User: The target is a relaxase/mobilization nuclease domain-containing protein from Bacilli.

Target sequence: TERGKKPEKRTMSEIKLKEKNEPVWKDEIRFAIDQTMKNKKTRTYNQFCDSLKTFGIHCLNRGKNFTYELINKKKKVRSNKLGKDYEKETILHELDRRDRAYN

Starting minibinder: MDLEDFKPKSKEDYLLYMALALAYNAINVGDESIKKEAKKFLKDLEKVKKERKKKGSKKKLKKKVKKLIARFMEKVGIFDAEDYDFYFEED

Computed backbone of the complex, before any changes:
Amino acid sequence: TERGKKPEKRTMSEIKLKEKNEPVWKDEIRFAIDQTMKNKKTRTYNQFCDSLKTFGIHCLNRGKNFTYELINKKKKVRSNKLGKDYEKETILHELDRRDRAYN
Amino acid sequence: MDLEDFKPKSKEDYLLYMALALAYNAINVGDESIKKEAKKFLKDLEKVKKERKKKGSKKKLKKKVKKLIARFMEKVGIFDAEDYDFYFEED
Repeated sequence: TERGKKPEKRTMSEIKLKEKNEPVWKDEIRFAIDQTMKNKKTRTYNQFCDSLKTFGIHCLNRGKNFTYELINKKKKVRSNKLGKDYEKETILHELDRRDRAYN
Repeated sequence: MDLEDFKPKSKEDYLLYMALALAYNAINVGDESIKKEAKKFLKDLEKVKKERKKKGSKKKLKKKVKKLIARFMEKVGIFDAEDYDFYFEED
């Protein structure tokens, strides 16, 4: 994934421990996306969504941004509010690269 | 068990916290086969939670949690066992 291509300067844990008002449920979504993208099998948008659904997250594609919903807590966040690695264009670009590589 | 009772004090604790949250989320929304595997995953994570007090190694905790996540993903059909080595390469 894109995280695997970049040197990790900070971990999610370190960022969260230093950030005062960042809600933990957003980190749950970030973590689920991270695990999904580390999975080599995730090569298409449908596979991405299926993996997130297994982790209790709906990925809604209604416009410029994804909306990620943590189902059991009924919390929604637009993808552009989570950081660059979780943005719609970042995710779709990486999935497209993976899908082409496997043809 | 309520995640509010677990107060992470390190980045390794936070990783375990996130894995526990992942398991609880899967239990709440999965079909019966996913719920069954998520409950097994949760049980194994609770064992790691208890064992972390006895072991001082941060790398052992991180590796064990990552292994349990990968096994859960494999059991529910979203991860292939042959990708195991790639999953662990980042650390």

Expert: Every structure and outcome here comes from a model's prediction, and none from an experiment.

User: The first step combines L15F, I34R and I69Y, in the binder's first, second and third helices respectively. How does it fare?

Expert: It comes out far behind the starting design in the prediction. F15 keeps the leucine's contact with target F31. R34 hydrogen-bonds to target T54, which the isoleucine rested against, and Y69 keeps target Q35 but trades F31 for F55. The binder shifts, and its F72 loses target F55. The larger side chains may crowd the interface, but none can be blamed individually.

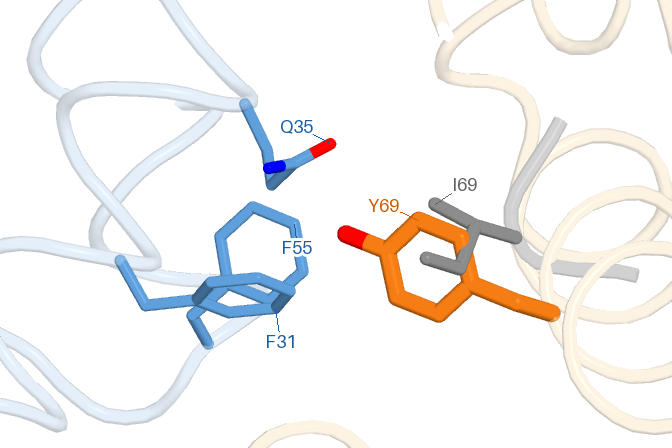
I69Y near target F31, Q35 and F55, with the old side chain gray, the new one orange and target residues blue. The close-ups each come from a single predicted structure, whose polar contacts are dashed; some don't hold up in repeat predictions, and the text doesn't count them.

User: What about N28Y, in the first helix?

Expert: That is computed to be favorable, and it becomes the best design so far. The asparagine touches target N72, while the tyrosine reaches I71 as well. Covering that hydrophobic side chain with a ring may help, even though binder I34 loses its contact with target T54.

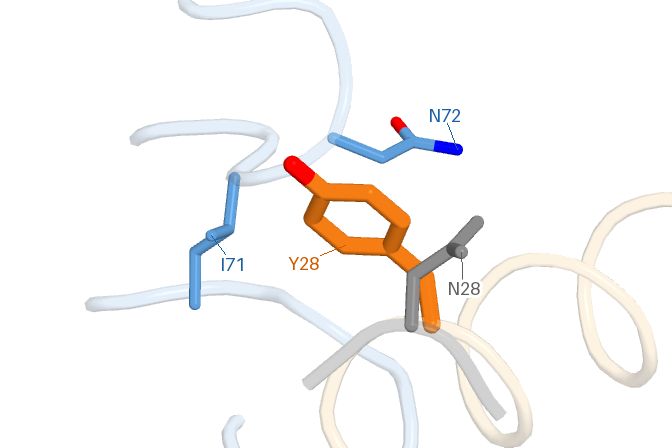
N28Y beside target I71 and N72.

User: And L22A, in the same helix?

Expert: The prediction puts it far behind, so leucine stays. L22 lies against target F31 and F55, and with alanine the model cannot place the binder reliably. A methyl group probably leaves too much space between these aromatic rings when nothing else changes.

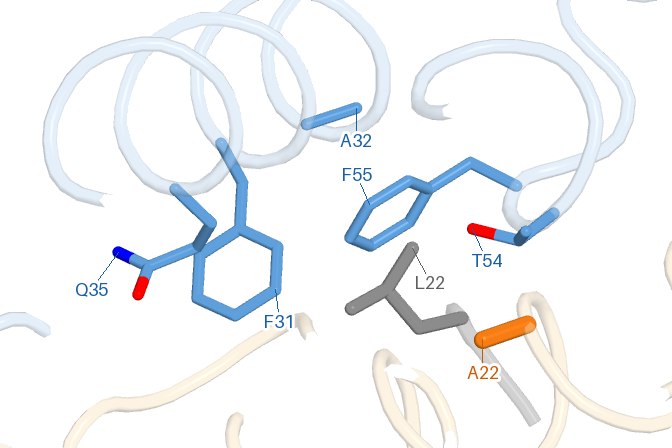
L22A with target F31, A32, Q35, T54 and F55.

User: What does F79Y do in the loop after the third helix?

Expert: It is computed to be unfavorable and is dropped. Either ring touches target N39, and the added hydroxyl gains no hydrogen bond to the target. Burying an unpaired polar group can be costly, but the contacts themselves do not explain the result.

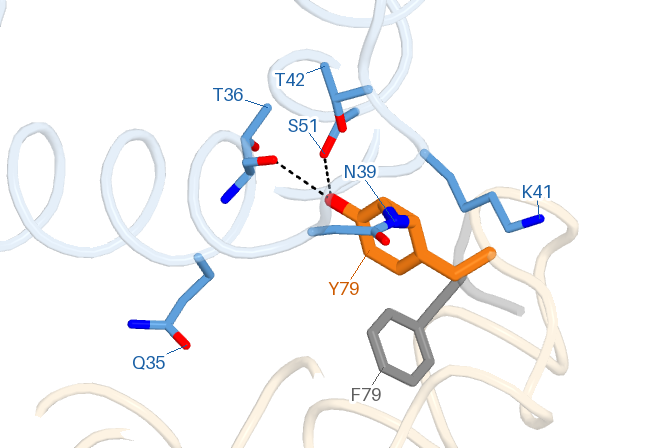
F79Y with target N39 and neighbors including Q35, K41 and S51.

User: How about L15F, Y28A and I69L together?

Expert: This set comes out ahead in the prediction, and all three substitutions carry forward. F15 still meets target F31, and L69 keeps the isoleucine's contacts with target F31 and Q35. A28 retains target N72 but gives up I71. Binder V29, I34 and D80 gain contacts with target N72, T54 and K41 respectively, while binder N25 loses a hydrogen bond to N72.

No single substitution can take the credit. Still, the tyrosine at 28 is evidently dispensable here, and L15F alone is unlikely to explain the first step's setback.

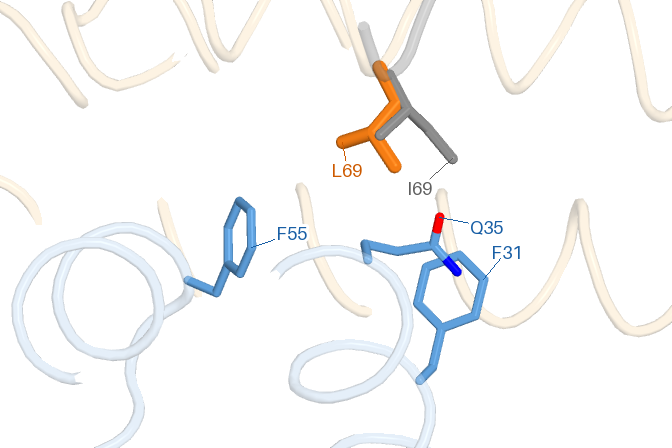
I69L beside target F31, Q35 and F55.

User: What happens with M73L, in the third helix?

Expert: It is computed to be strongly unfavorable, and methionine is kept. Both side chains touch target F55, but with leucine, binder F72 loses target T54 and F55, and the backbone of binder G77 loses its hydrogen bond to target K41. A branched side chain may fit poorly where the slender, flexible methionine lets its neighbors settle.

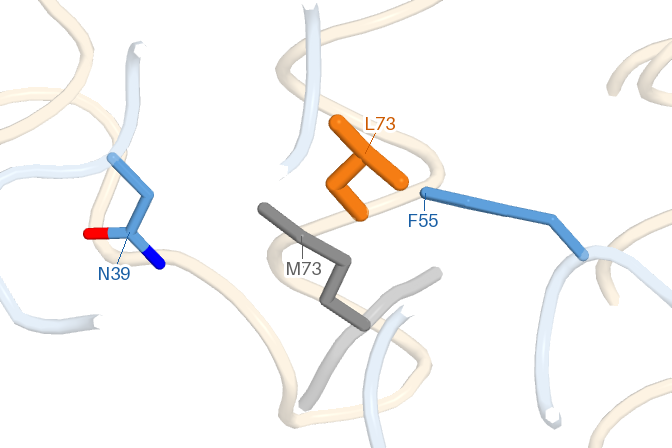
M73L near target N39 and F55.

User: And Y87D, in the fourth helix?

Expert: In the prediction it falls behind the best design so far, so it is discarded. The tyrosine hydrogen-bonds to target Q35 and leans on K38. Aspartate only grazes K38, despite their opposite charges. The binder moves, its Y84 takes up a hydrogen bond to Q35, and its D80 loses a salt bridge with target K41. The tyrosine's reach seems more useful than a short acidic group.

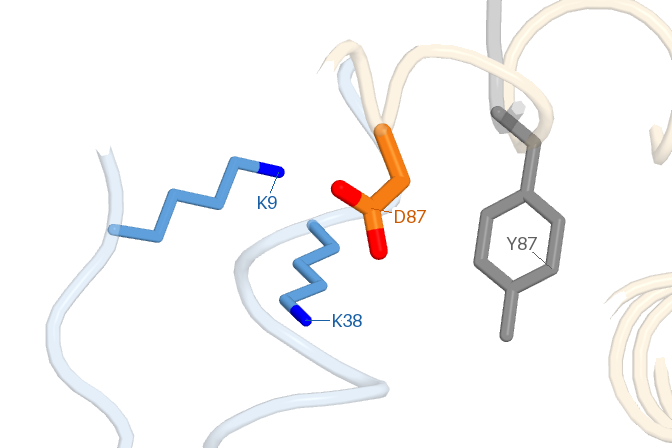
Y87D with target K9 and K38, the old binder laid onto the new pose.

User: What if A21L and L22A in the first helix are combined with F72Y in the third?

Expert: The result is computed to be about neutral, and the best design so far stands. L21 touches target E28 as the alanine does. A22 still contacts target F31 and F55, in a shifted pose. Y72 exchanges the phenylalanine's packing against target T54 and F55 for a hydrogen bond to the T54 backbone. Binder N25 gains target L70 and N72, while the binder's loop loses contacts with target N39, K41 and F55.

So L22A, very costly alone on an earlier design, is tolerated here. The shift may bring the small side chain closer to the rings, though what compensates is unclear.

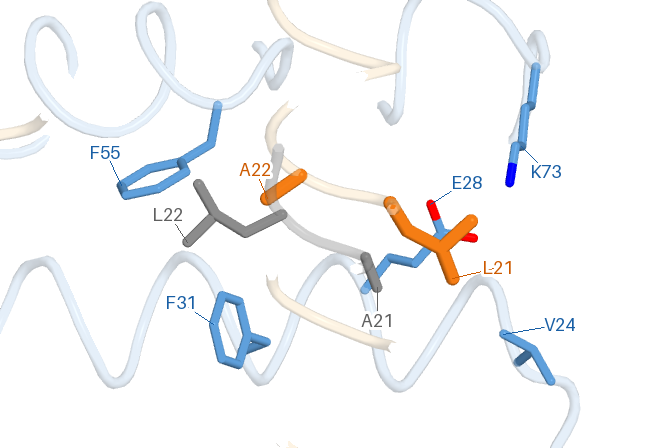
L22A and A21L with target V24, E28, F31, F55 and K73.

User: How does M18L, in the first helix, compare?

Expert: It comes out level in the prediction and is not adopted. Leucine touches target D27, E28 and F31 just as methionine does, and binder N25 regains its hydrogen bond to target N72. Either hydrophobic shape appears to suit this position.

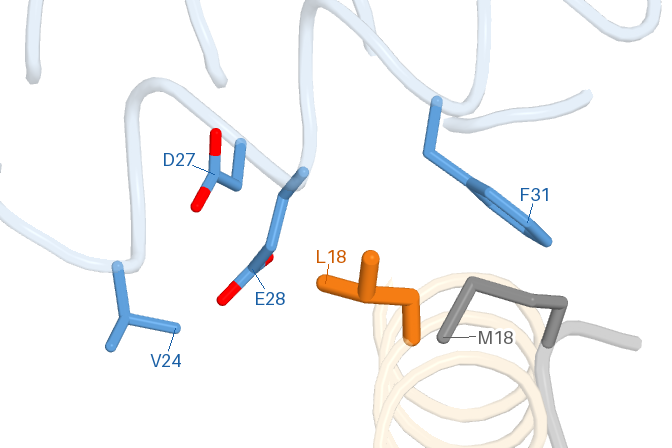
M18L against target V24, D27, E28 and F31.

User: What about L22R, with F79N and D80K in the loop?

Expert: That combination is computed to be highly unfavorable and is left behind. The model finds no dependable arrangement for the complex, so there are no new contacts to read. Arginine brings a charge to the leucine's place between target F31 and F55, asparagine removes the ring beside target N39, and lysine replaces the salt-bridge partner of target K41 with a like charge. Any of these could contribute.

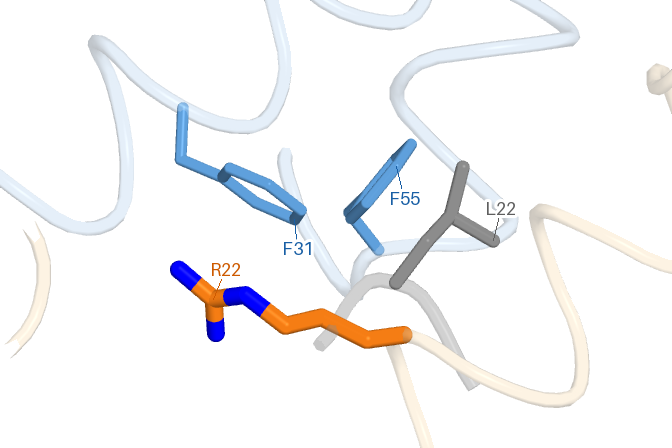
L22R near target F31 and F55.

User: And L22F by itself?

Expert: It comes out well behind in the prediction, a large setback that leaves leucine in place. Phenylalanine keeps target F31 and F55 and adds A32, but the binder is displaced. Its F72 loses target T54, and its G77 loses the hydrogen bond to target K41. The ring is probably too bulky, so the added contact costs others elsewhere.

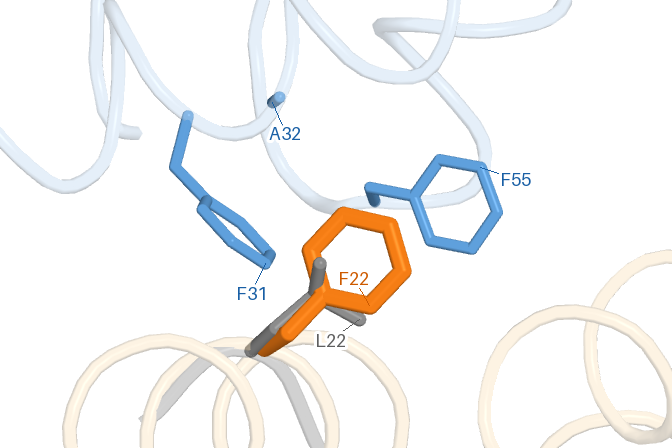
L22F with target F31, A32 and F55, the old binder laid onto the new pose.

User: What does M73Q do?

Expert: It is computed to be unfavorable by a wide margin and is not kept. Methionine rests against target F55, whereas glutamine makes no lasting contact with the target. The pose changes, binder F72 loses target T54, and the backbone hydrogen bonds from binder G77 and I78 to target K41 and N39 disappear. Taken with M73L, this suggests the site needs both an unbranched shape and a nonpolar end.

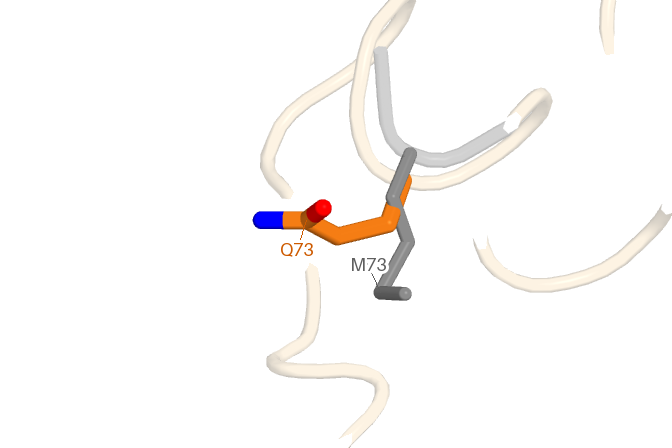
M73Q, with the old binder laid onto the new pose and no target residue close enough to draw.

User: How about K49A, in the second helix?

Expert: The prediction is essentially unchanged, and lysine stays. Neither side chain is in steady contact with the target, which fits the lack of effect.

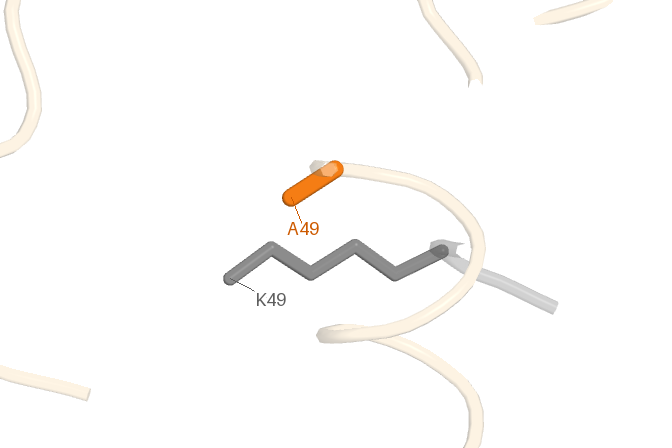
K49A, with no target residue near enough to be drawn.

User: And V76A, at the end of the third helix?

Expert: This one comes out behind in the prediction, so valine remains. Both residues only brush target T54. Binder M73 gains target Q35, but binder F72 loses T54, and the hydrogen bonds from binder G77 to target K41 and binder Y87 to Q35 are lost. Valine may matter mainly by bracing its neighbors.

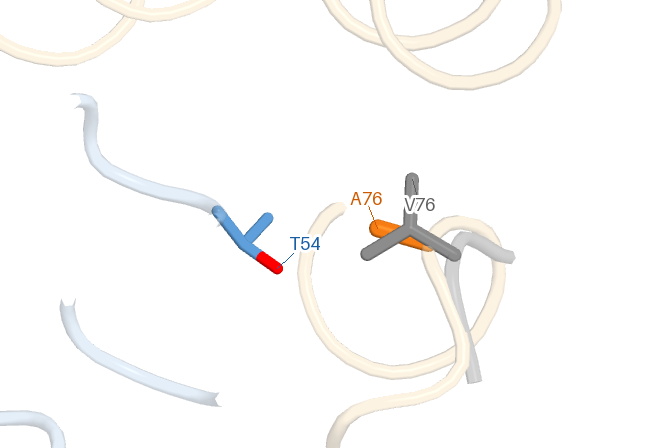
V76A near target T54, the old binder laid onto the new pose.

User: What comes of A21L, I34A and G77Y together?

Expert: They are computed to be very unfavorable, and none is retained. Beforehand, A21 touches target E28, I34 touches target T54, and the G77 backbone bonds to target K41. Afterward the binder's placement is too uncertain to describe. A21L is tolerated in an earlier combination, so suspicion leans toward shrinking I34 or replacing a flexible loop glycine, but this step cannot separate them.

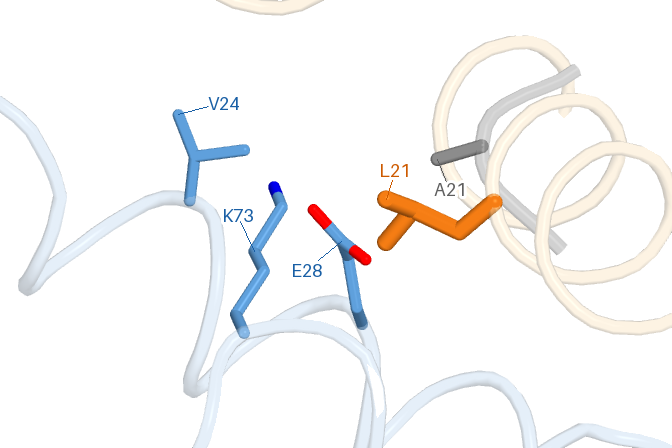
A21L with target V24, E28 and K73, the variant laid onto the earlier design's pose.

User: What about F88I, in the fourth helix?

Expert: It comes out ahead in the prediction and becomes the best design so far. Neither residue holds a contact with the target. Elsewhere, binder Y14 gains target L17, binder F15 gains target Q35, and binder D83 gains target K40. The benefit seems indirect, perhaps through the binder's own packing, and the contacts do not reveal how it arises.

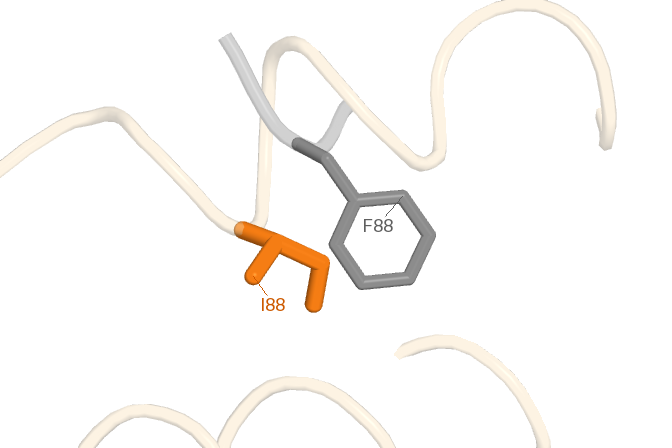
F88I, with no target residue close enough to show.

User: How do P8V, in the loop before the first helix, A21K and M73Q fare together?

Expert: The prediction leaves them far behind, and all are dropped. V8 gains little over the proline, which has no steady target contact. K21 keeps the alanine's contact with target E28 but sits near the like charge of target K73. Q73 touches target F55, as methionine does, and hydrogen-bonds to target S51. Yet the binder shifts, and its loop loses the backbone bonds to target N39 and K41. That echoes M73Q alone, though the other substitutions may add to the cost.

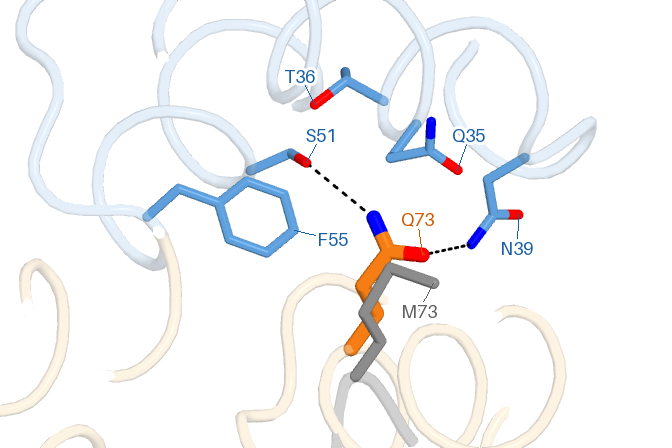
M73Q among target Q35, T36, N39, S51 and F55.

User: And I34A on its own?

Expert: It is computed to be strongly unfavorable, so isoleucine stays. I34 rests against target T54, while alanine no longer holds any target contact. The binder moves, and its Y14, F15 and A19 lose target L17, Q35 and F31 respectively. Since I34 loses T54 in the favorable N28Y step too, its bulk may matter more for supporting the first helix than for that contact. This substitution could also account for much of the setback alongside A21L and G77Y.

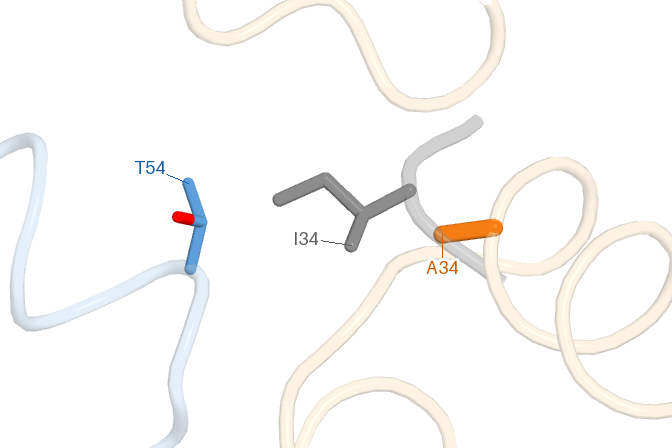
I34A beside target T54.

User: Which design is best overall?

Expert: The one from the F88I step, which comes out far ahead of the start and has a confidently predicted interface. It carries L15F, N28A, I69L and F88I.

Final sequence: MDLEDFKPKSKEDYFLYMALALAYNAIAVGDESIKKEAKKFLKDLEKVKKERKKKGSKKKLKKKVKKLLARFMEKVGIFDAEDYDFYIEED

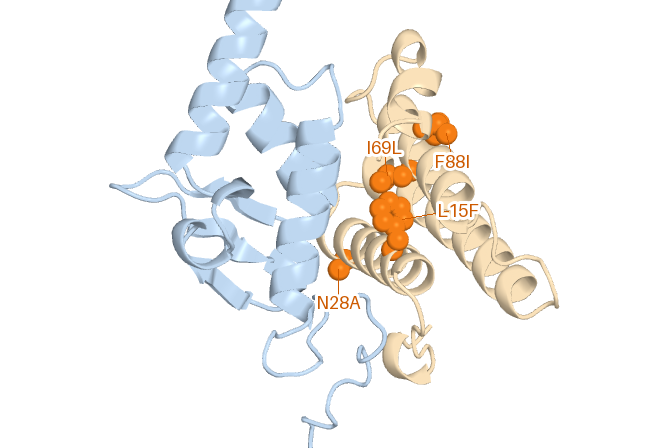
The whole final complex, with the target pale blue, the binder pale orange and side chains that differ from the start as orange spheres.

User: What does this target want from a binder?

Expert: The predictions favor well-fitted hydrophobic side chains around target F31, T54 and F55. Binder F15, M18, L22 and L69 cover F31, while L22, F72, M73 and I78 meet F55. Position 18 accepts leucine too, but 22 prefers leucine to alanine or phenylalanine as single changes, and 73 prefers methionine to leucine or glutamine. Branched hydrophobic residues are favored at 34 and 76, phenylalanine at 79, and isoleucine at 88, away from the target.

Around this core, the best model has hydrogen bonds from binder Y14 to target D27, N25 to E28, and Y87 to Q35. The binder's loop adds backbone bonds from G77 and I78 to target K41 and N39, and a salt bridge from D80 to K41.

The predictions argue against extra bulk at 22, a polar end at 73, trimming 34 or 76, and a short acid at 87. Changes that cost the loop its backbone bonds usually come out behind, even when the new side chain gains a contact of its own.